# A nanobody against a bacterial response regulator

The nanobody covers a helix and nearby loops on its target, a bacterial response regulator. The helix presents alanine, isoleucine and methionine side chains bordered by acidic residues, while the loops expose backbone for hydrogen bonding.

Target sequence: MTEKVKILLVEDEAITAMMLESELQDMGYQVYNPIATGEAAVKAGKKYRFDVVLMDIRLAGKMNGIEAAKKILSYYQVPIIFMTGYSEHHIKVQAQALGAAAYLVKPIDSTEIKLIIDGLFGEK

Starting nanobody: QVQLQESGGGLVQAGGSLRLSCAASGITFRIAAVAWYRQTPGKQRERIAIIDSGGNTVYVDSVKGRFTISRDDAKNTMYLQMNSLIPEDTAVYYCNLFTLEDGEWIKFWGRGTQVTVSS

Folding the sequences together gives this model.
């Protein structure tokens, strides 16, 4: 048996979450039940081990994606791919300071996500 | 306990119309999005339409202009108006609810309703 790459998808926009989950699953990834808040993302990141985190920067709830990523990284190292509806310099700098694997502007191209993940794990 | 009931399926001649309904019971939360899927034997289930709580919609190309998804939140009921039906639309149609609980997206599925389009 081959183990699928395990993805935590954190996205508070319903259509985007629904479409990304479906597209990523069709590519052969194991997508954990999508999450809409930073608080729930931290809880999942503490409870489970993921191979990559797709993190929307603006989220429902009090905690944004940068803050959630910081907390998850305090538990273990995991590649974070940030997603945003609009590119803002201050936010990009914060993402870079965390060592983000990538910083993507919506609408998200799931084939671009696949290329990034392939690069992270040395796959073709 | 959340339950979804699809209705409105059946046999229709090509060129005809059907209106599918999906009634939700046991809902104590706001429905964030609704999708309609369809499946023909031997193929994967295909998402054909989505509508979110703000009224934003997405359709696959094969149904654009012919199908209209809508929702009536007061009745917890979602609809798919299907016009200009063709035999290729023959499938089992499923409704799917996408809702938020404790910061996680939770999905609920209907049992499906058969649509058969004859030539």
């Amino acid at each position: 048996m081959t183990e699928k790459v395990k993805i935590l998808l954190v996205e508070d926009e319903a259509i985007t979450a629904m479409m990304l989950e479906s597209e990523l699953q069709d590519m052969g990834y194991q997508v954990y039940n999508p999450i809409a808040t930073g608080e729930a993302a931290v809880k999942a990141g503490k409870k489970y081990r993921f191979d990559v985190v797709l993190m929307d920067i603006r989220l429902a709830g009090k905690m944004n994606g940068i803050e959630a990523a910081k907390k998850i990284l305090s538990y273990y190292q995991v590649p974070i791919i940030f997603m945003t509806g609009y590119s803002e310099h201050h936010i990009k700098v914060q993402a870079q300071a965390l060592g983000a694997a990538a910083y993507l502007v919506k609408p998200i191209d799931s084939t671009e996500i696949k290329l990034i993940i392939d690069g992270l794990f040395g796959e073709k | 306990q959340v339950q979804l009931q699809e209705s409105g399926g059946g046999l229709v001649q090509a060129g005809g119309s059907l209106r599918l309904s999906c009634a939700a019971s046991g809902i104590t939360f706001r429905i964030a999005a609704v999708a309609w899927y369809r499946q023909t034997p031997g193929k994967q289930r295909e998402r054909i339409a989505i509508i979110d709580s703000g009224g934003n919609t997405v359709y696959v190309d094969s149904v654009k202009g012919r199908f209209t998804i809508s929702r009536d939140d007061a009745k917890n009921t979602m609809y798919l108006q299907m016009n200009s039906l063709i035999p290729e639309d023959t499938a089992v149609y499923y409704c799917n609810l996408f809702t938020l609980e404790d910061g996680e997206w939770i999905k609920f599925w209907g049992r499906g309703t058969q649509v058969t389009v004859s030539s």

All structures and changes in binding described here come from computation, with nothing measured at the bench. Numbering is sequential along each chain rather than by an antibody scheme. Replacements are always in the binder, and each variant is built on and compared with the current lead, initially the starting nanobody.

## CDR3 along the target's loops and helix

What does Leu100Pro/Trp105His/Ile106Leu do?

Prediction: Computed binding goes down. Pro100 gives up leucine's contact with target Ala36. His105 keeps tryptophan's hydrogen bonds but no longer reaches target Ala17 or Ile35, while position 106 stays peripheral. Thinner nonpolar packing is a plausible cause, though no single replacement can be blamed.

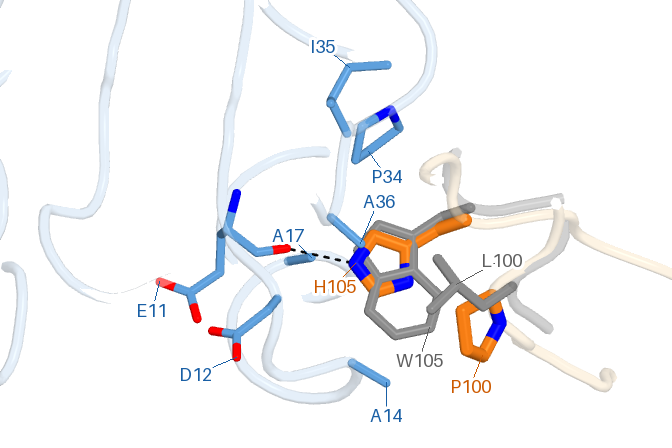
Trp105His and Leu100Pro near target Ala17, Ile35 and Ala36, with old side chains gray, new ones orange and target residues blue. Here and below, any dashes link polar atoms that lie close in one sampled model; the text counts only contacts that most of the models share.

How does Gly103His fare?

Prediction: This variant is predicted to bind far worse. His103 retains the backbone hydrogen bond to target Ala36 and adds contacts with target Thr37 and Ala40, but binder Trp105 loses touch with target Ile35. The loop may depend on glycine's small size or backbone freedom.

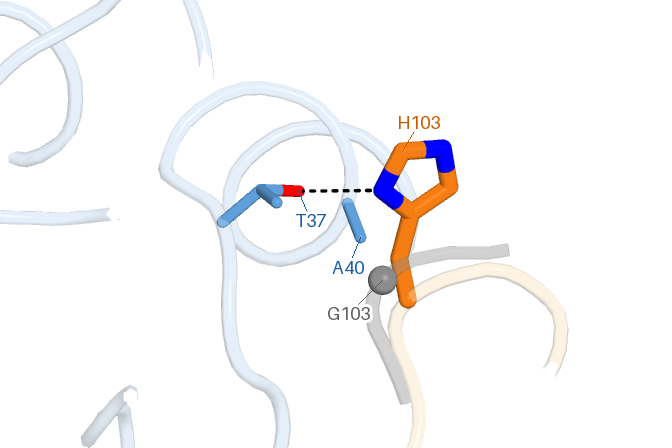
Gly103His beside target Thr37 and Ala40.

What follows from Thr28Ser/Asp102Glu/Lys107His?

Prediction: Computed binding goes up, and this becomes the current lead. Lysine's salt bridge to target Glu21 gives way to a histidine that both hydrogen-bonds to it and rests against it. Binder Glu104 also gains a hydrogen bond to target Asn33. Position 28 has no lasting target contact and 102 only grazes target Ala40, making His107 the likeliest contributor, although this variant cannot separate them.

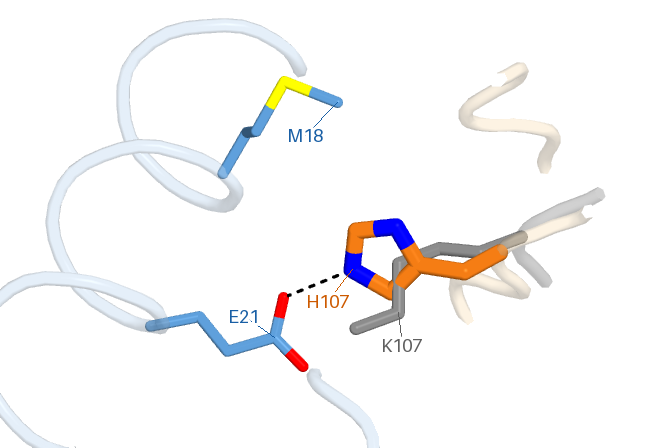
Lys107His beside target Met18 and Glu21.

## The rim around the target helix

What happens with Ala33Pro in CDR1?

Prediction: The nanobody is predicted to bind worse. Proline settles against target Ala14, which alanine only brushed, while binder Trp105 loses contact with target Asp12. Proline's constrained backbone may cost more than the added contact returns.

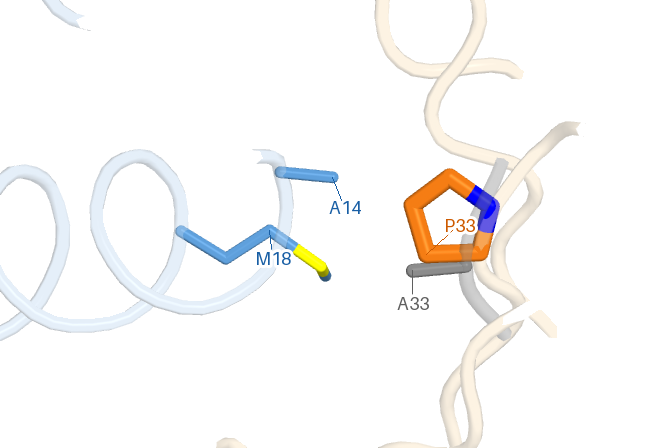
Ala33Pro near target Ala14 and Met18.

And with Ala33Leu/Asp52Asn/Trp105His?

Prediction: Computed binding goes down sharply. Leu33 reaches target Ile15 and Met18. Asn52 removes a negative charge near target Glu13 but nearly lets go of target Ile15, and His105 loses target Asp12 and Ala17. Both His105 variants fare worse, suggesting that its ring is too small, but neither isolates it.

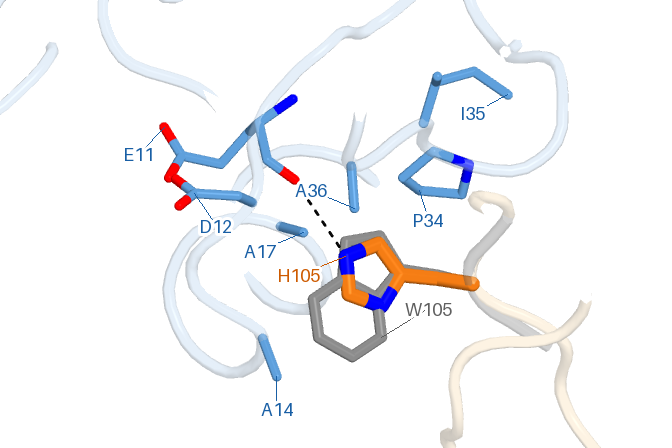
Trp105His among target Asp12, Ala14, Ala17 and Pro34.

Does Asn96Asp matter?

Prediction: Computed binding is essentially unchanged, and the current lead stays. Either side chain at this CDR3 position only skims target Met18, which may be why the added charge is tolerated.

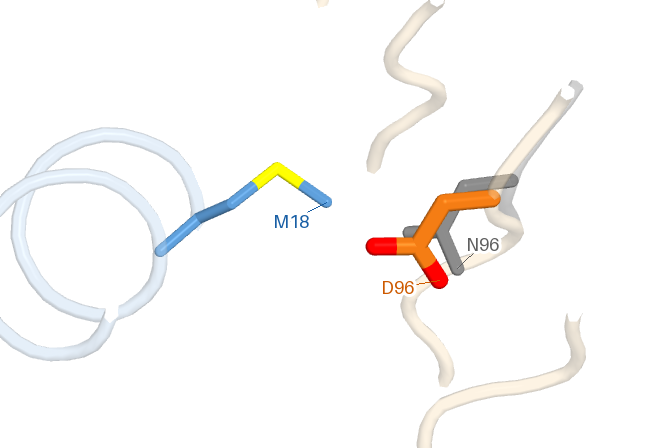
Asn96Asp beside target Met18.

What about Arg30Ser in CDR1?

Prediction: It is predicted to bind better and is carried forward. Neither arginine nor serine touches the target consistently, and elsewhere binder Glu104 merely stops leaning on target Asn33. The contacts do not explain this gain.

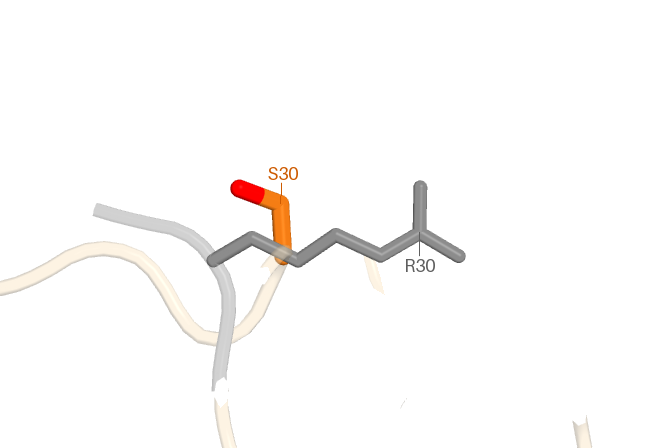
Arg30Ser, with no target residue near enough to draw.

## CDR3 beside target Ile35 and Ala36

How does Leu100Phe compare with the current lead?

Prediction: Computed binding goes down. Both side chains lie against target Ala36, so the contacts offer no clear reason. A rigid aromatic ring may simply fit less comfortably than leucine.

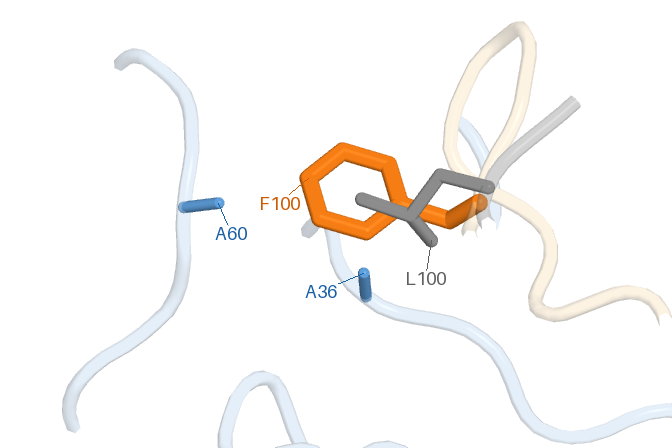
Leu100Phe near target Ala36 and Ala60.

What does Glu104Gln change?

Prediction: The variant is predicted to bind about as well and is not kept. Glutamine preserves the contact with target Ile35, touches target Asn33 and hydrogen-bonds to target Tyr32. Such polar contacts may do little more than replace those made with water.

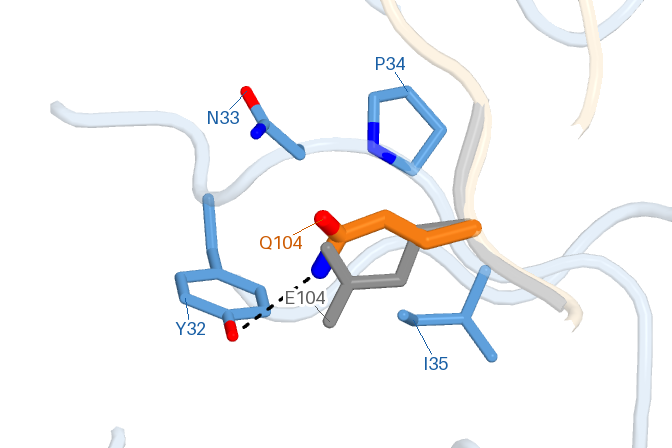
Glu104Gln alongside target Tyr32, Asn33 and Ile35.

## The helix face around target Met18 and Glu21

What is the effect of Ala35Pro/Asp52Tyr/Phe98Met?

Prediction: Computed binding drops steeply. In the current lead, Ala35 meets target Met18, Asp52 meets target Ile15, and Phe98 covers target Ala14, Ala17 and Met18. With all three replaced, the nanobody cannot be placed reliably, so its new contacts and each replacement's share of the loss are unknown.

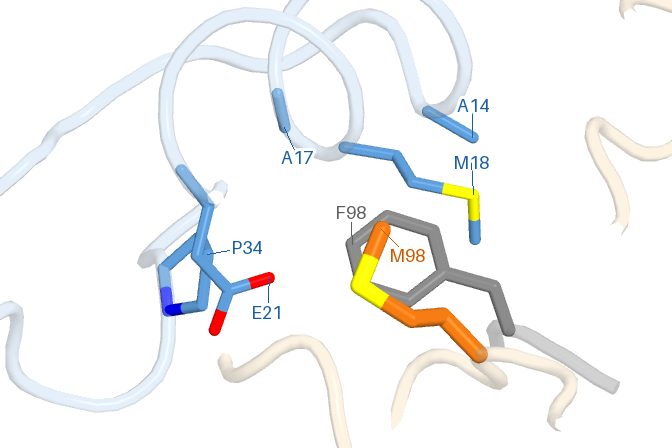
Phe98Met near target Ala14, Ala17 and Met18.

How does Ile50Tyr/Leu100Thr/Glu102Gln turn out?

Prediction: It is predicted to bind much worse. Ile50 in CDR2 spans target Ile15, Met18 and Met19, of which tyrosine retains only Met18. Thr100 scarcely reaches target Ala36, and position 102 remains marginal. Lost hydrophobic packing at 50, 100 or both is the likely cost.

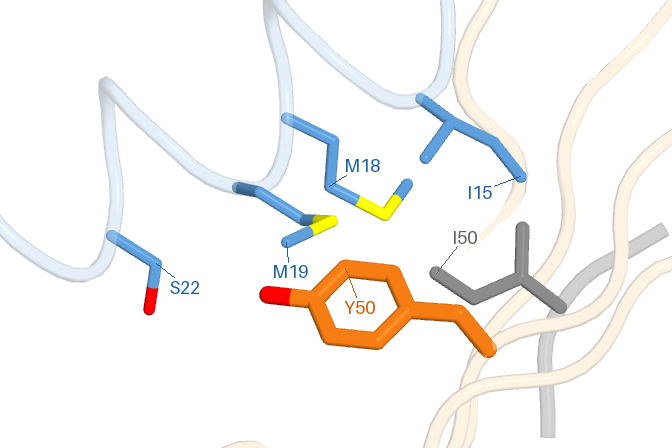
Ile50Tyr facing target Ile15, Met18 and Met19.

What if His107Lys restores the starting residue?

Prediction: Computed binding goes down. The salt bridge to target Glu21 returns, but target Met18 loses its contacts with position 107 and with binder Ala35, Arg47 and Ile50. This reversal isolates a benefit of histidine, probably its ability to hydrogen-bond to the glutamate while supporting packing around the methionine.

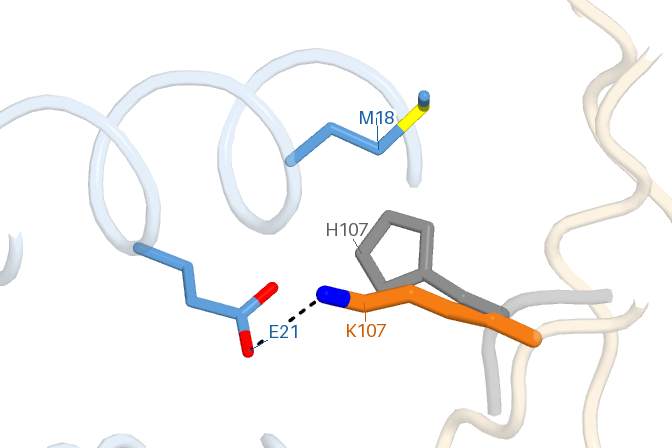
His107Lys beside target Met18 and Glu21.

What comes of Phe98Arg?

Prediction: The variant is predicted to bind far worse. Arginine keeps target Met18 and forms a salt bridge with target Glu21, but leaves target Ala14 and Ala17. Binder His107 also loses its hydrogen bond to that glutamate. A charge pair seems a poor substitute for a ring covering this nonpolar patch.

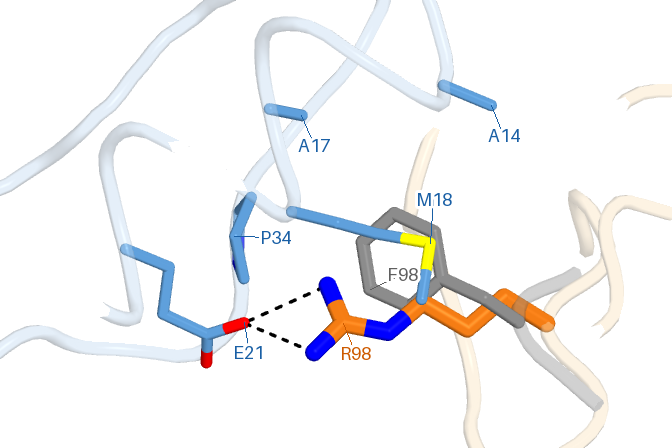
Phe98Arg near target Ala14, Ala17, Met18 and Glu21.

## CDR3 where the target's helix and loops meet

What does reversing a charge with Glu104Lys do?

Prediction: Computed binding holds about level, and Glu104 stays. Lysine lies against target Ile35 as glutamate does. Since glutamine behaves similarly, the carbon stem shared by all three may matter more than the charge at its tip.

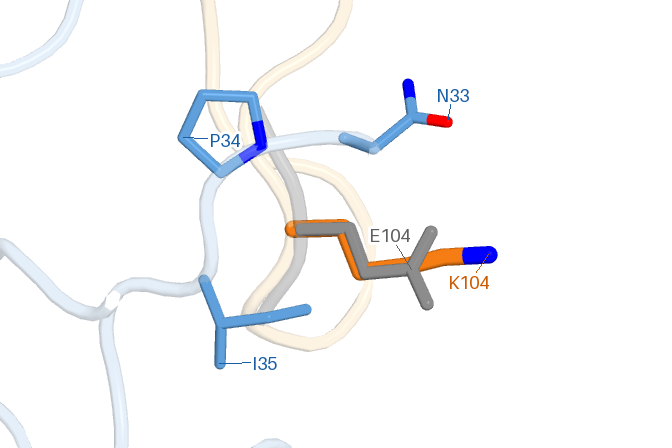
Glu104Lys alongside target Asn33, Pro34 and Ile35.

How does Phe98Val/Trp105Val/His107Asn perform?

Prediction: Computed binding goes down a long way. The replaced rings had covered target Ala14, Ala17, Met18 and the loop from Pro34 to Ala36. No dependable arrangement of the complex emerges without them, so lost packing is an inference about the group as a whole.

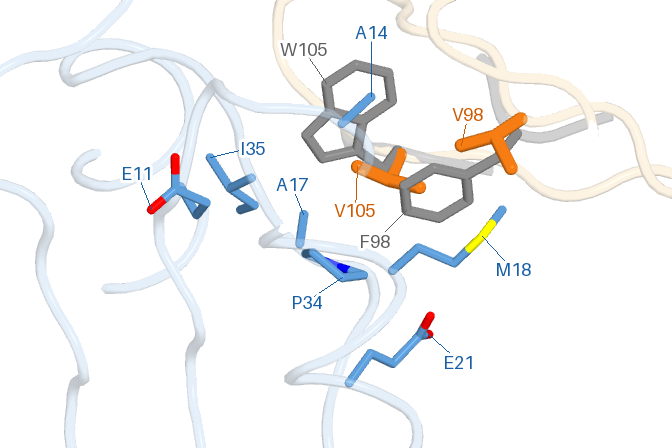
Trp105Val and Phe98Val, laid onto the earlier design's pose, near target Ala14, Ala17, Met18 and Pro34.

What about Trp105Tyr alone?

Prediction: This variant is predicted to bind better and becomes the current lead. Tyrosine retains the packing against target Ala14, Ala17, Pro34, Ile35 and Ala36, along with the backbone hydrogen bond to target Pro34. The side chain's hydrogen bond moves from the backbone of target Glu11 to that of target Asp12. The hydroxyl may be better placed than tryptophan's ring NH, with no sacrifice of coverage.

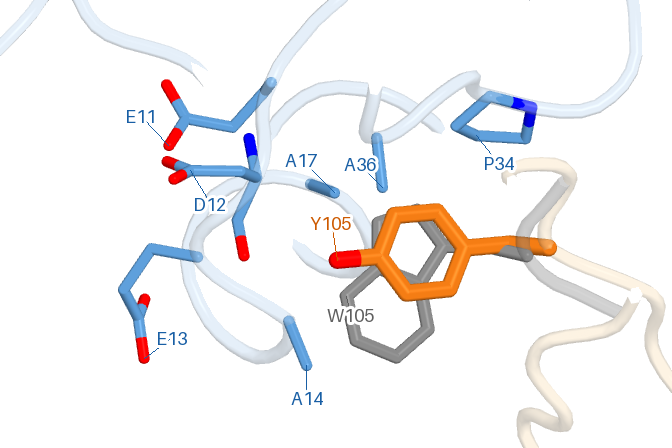
Trp105Tyr among target Glu11, Asp12, Ala14 and Pro34.

What results from Ile50Leu/Phe98Tyr/Tyr105Val?

Prediction: Computed binding falls heavily. All three original side chains rest on the target helix, and the variant's placement is too uncertain to read new contacts. Valine lacks Tyr105's ring and hydroxyl, while Tyr98 brings a polar group to a nonpolar patch. Either could contribute, as could the altered branching at 50.

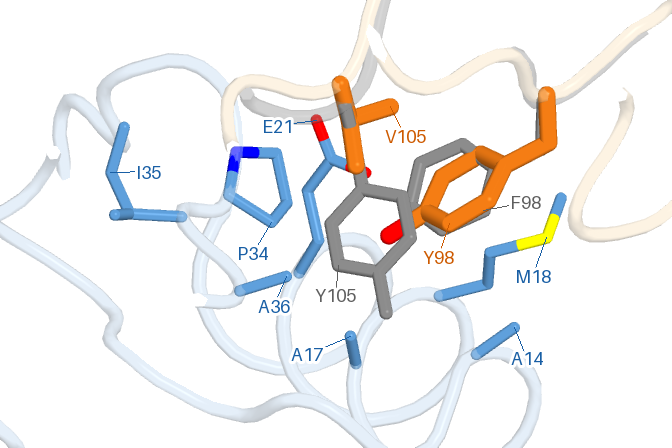
Tyr105Val and Phe98Tyr near target Ala14, Ala17, Met18 and Pro34.

## The whole interface

The best design carries Thr28Ser/Arg30Ser/Asp102Glu/Trp105Tyr/Lys107His. It is predicted to bind far better than the start, and its interface is modelled with confidence.

Final nanobody: QVQLQESGGGLVQAGGSLRLSCAASGISFSIAAVAWYRQTPGKQRERIAIIDSGGNTVYVDSVKGRFTISRDDAKNTMYLQMNSLIPEDTAVYYCNLFTLEEGEYIHFWGRGTQVTVSS

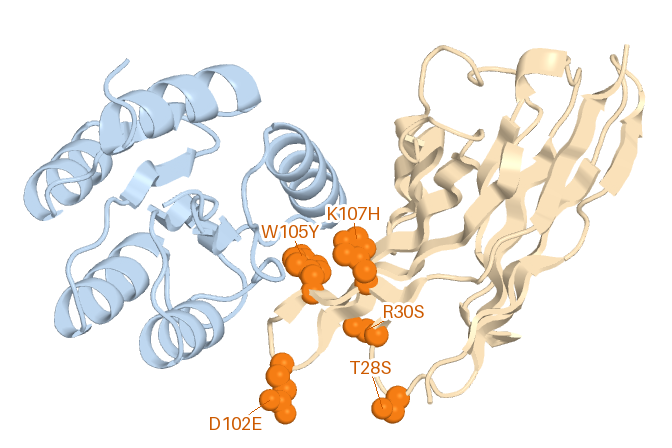
The final complex, with the target pale blue, the binder pale orange and side chains that differ from the start as orange spheres.

The predictions favor a binder that covers the target's nonpolar helix face and hydrogen-bonds to the adjacent loops. Binder Ile50 and Phe98 supply branched and aromatic hydrophobic surfaces around target Met18. Tyrosine is preferred at 105, linking helix and loops, and histidine at 107, combining packing with a hydrogen bond to target Glu21. Beside target Ala36, the binder does best with leucine at 100 and glycine at 103. Serine is favored over arginine at 30 for no evident reason, while 96 and 104 tolerate the charge changes tried.

The predictions argue against proline at binder position 33, added bulk at 100 or 103, and combinations that shrink the ring at 105. They also disfavor trading packing on the helix for a salt bridge to target Glu21.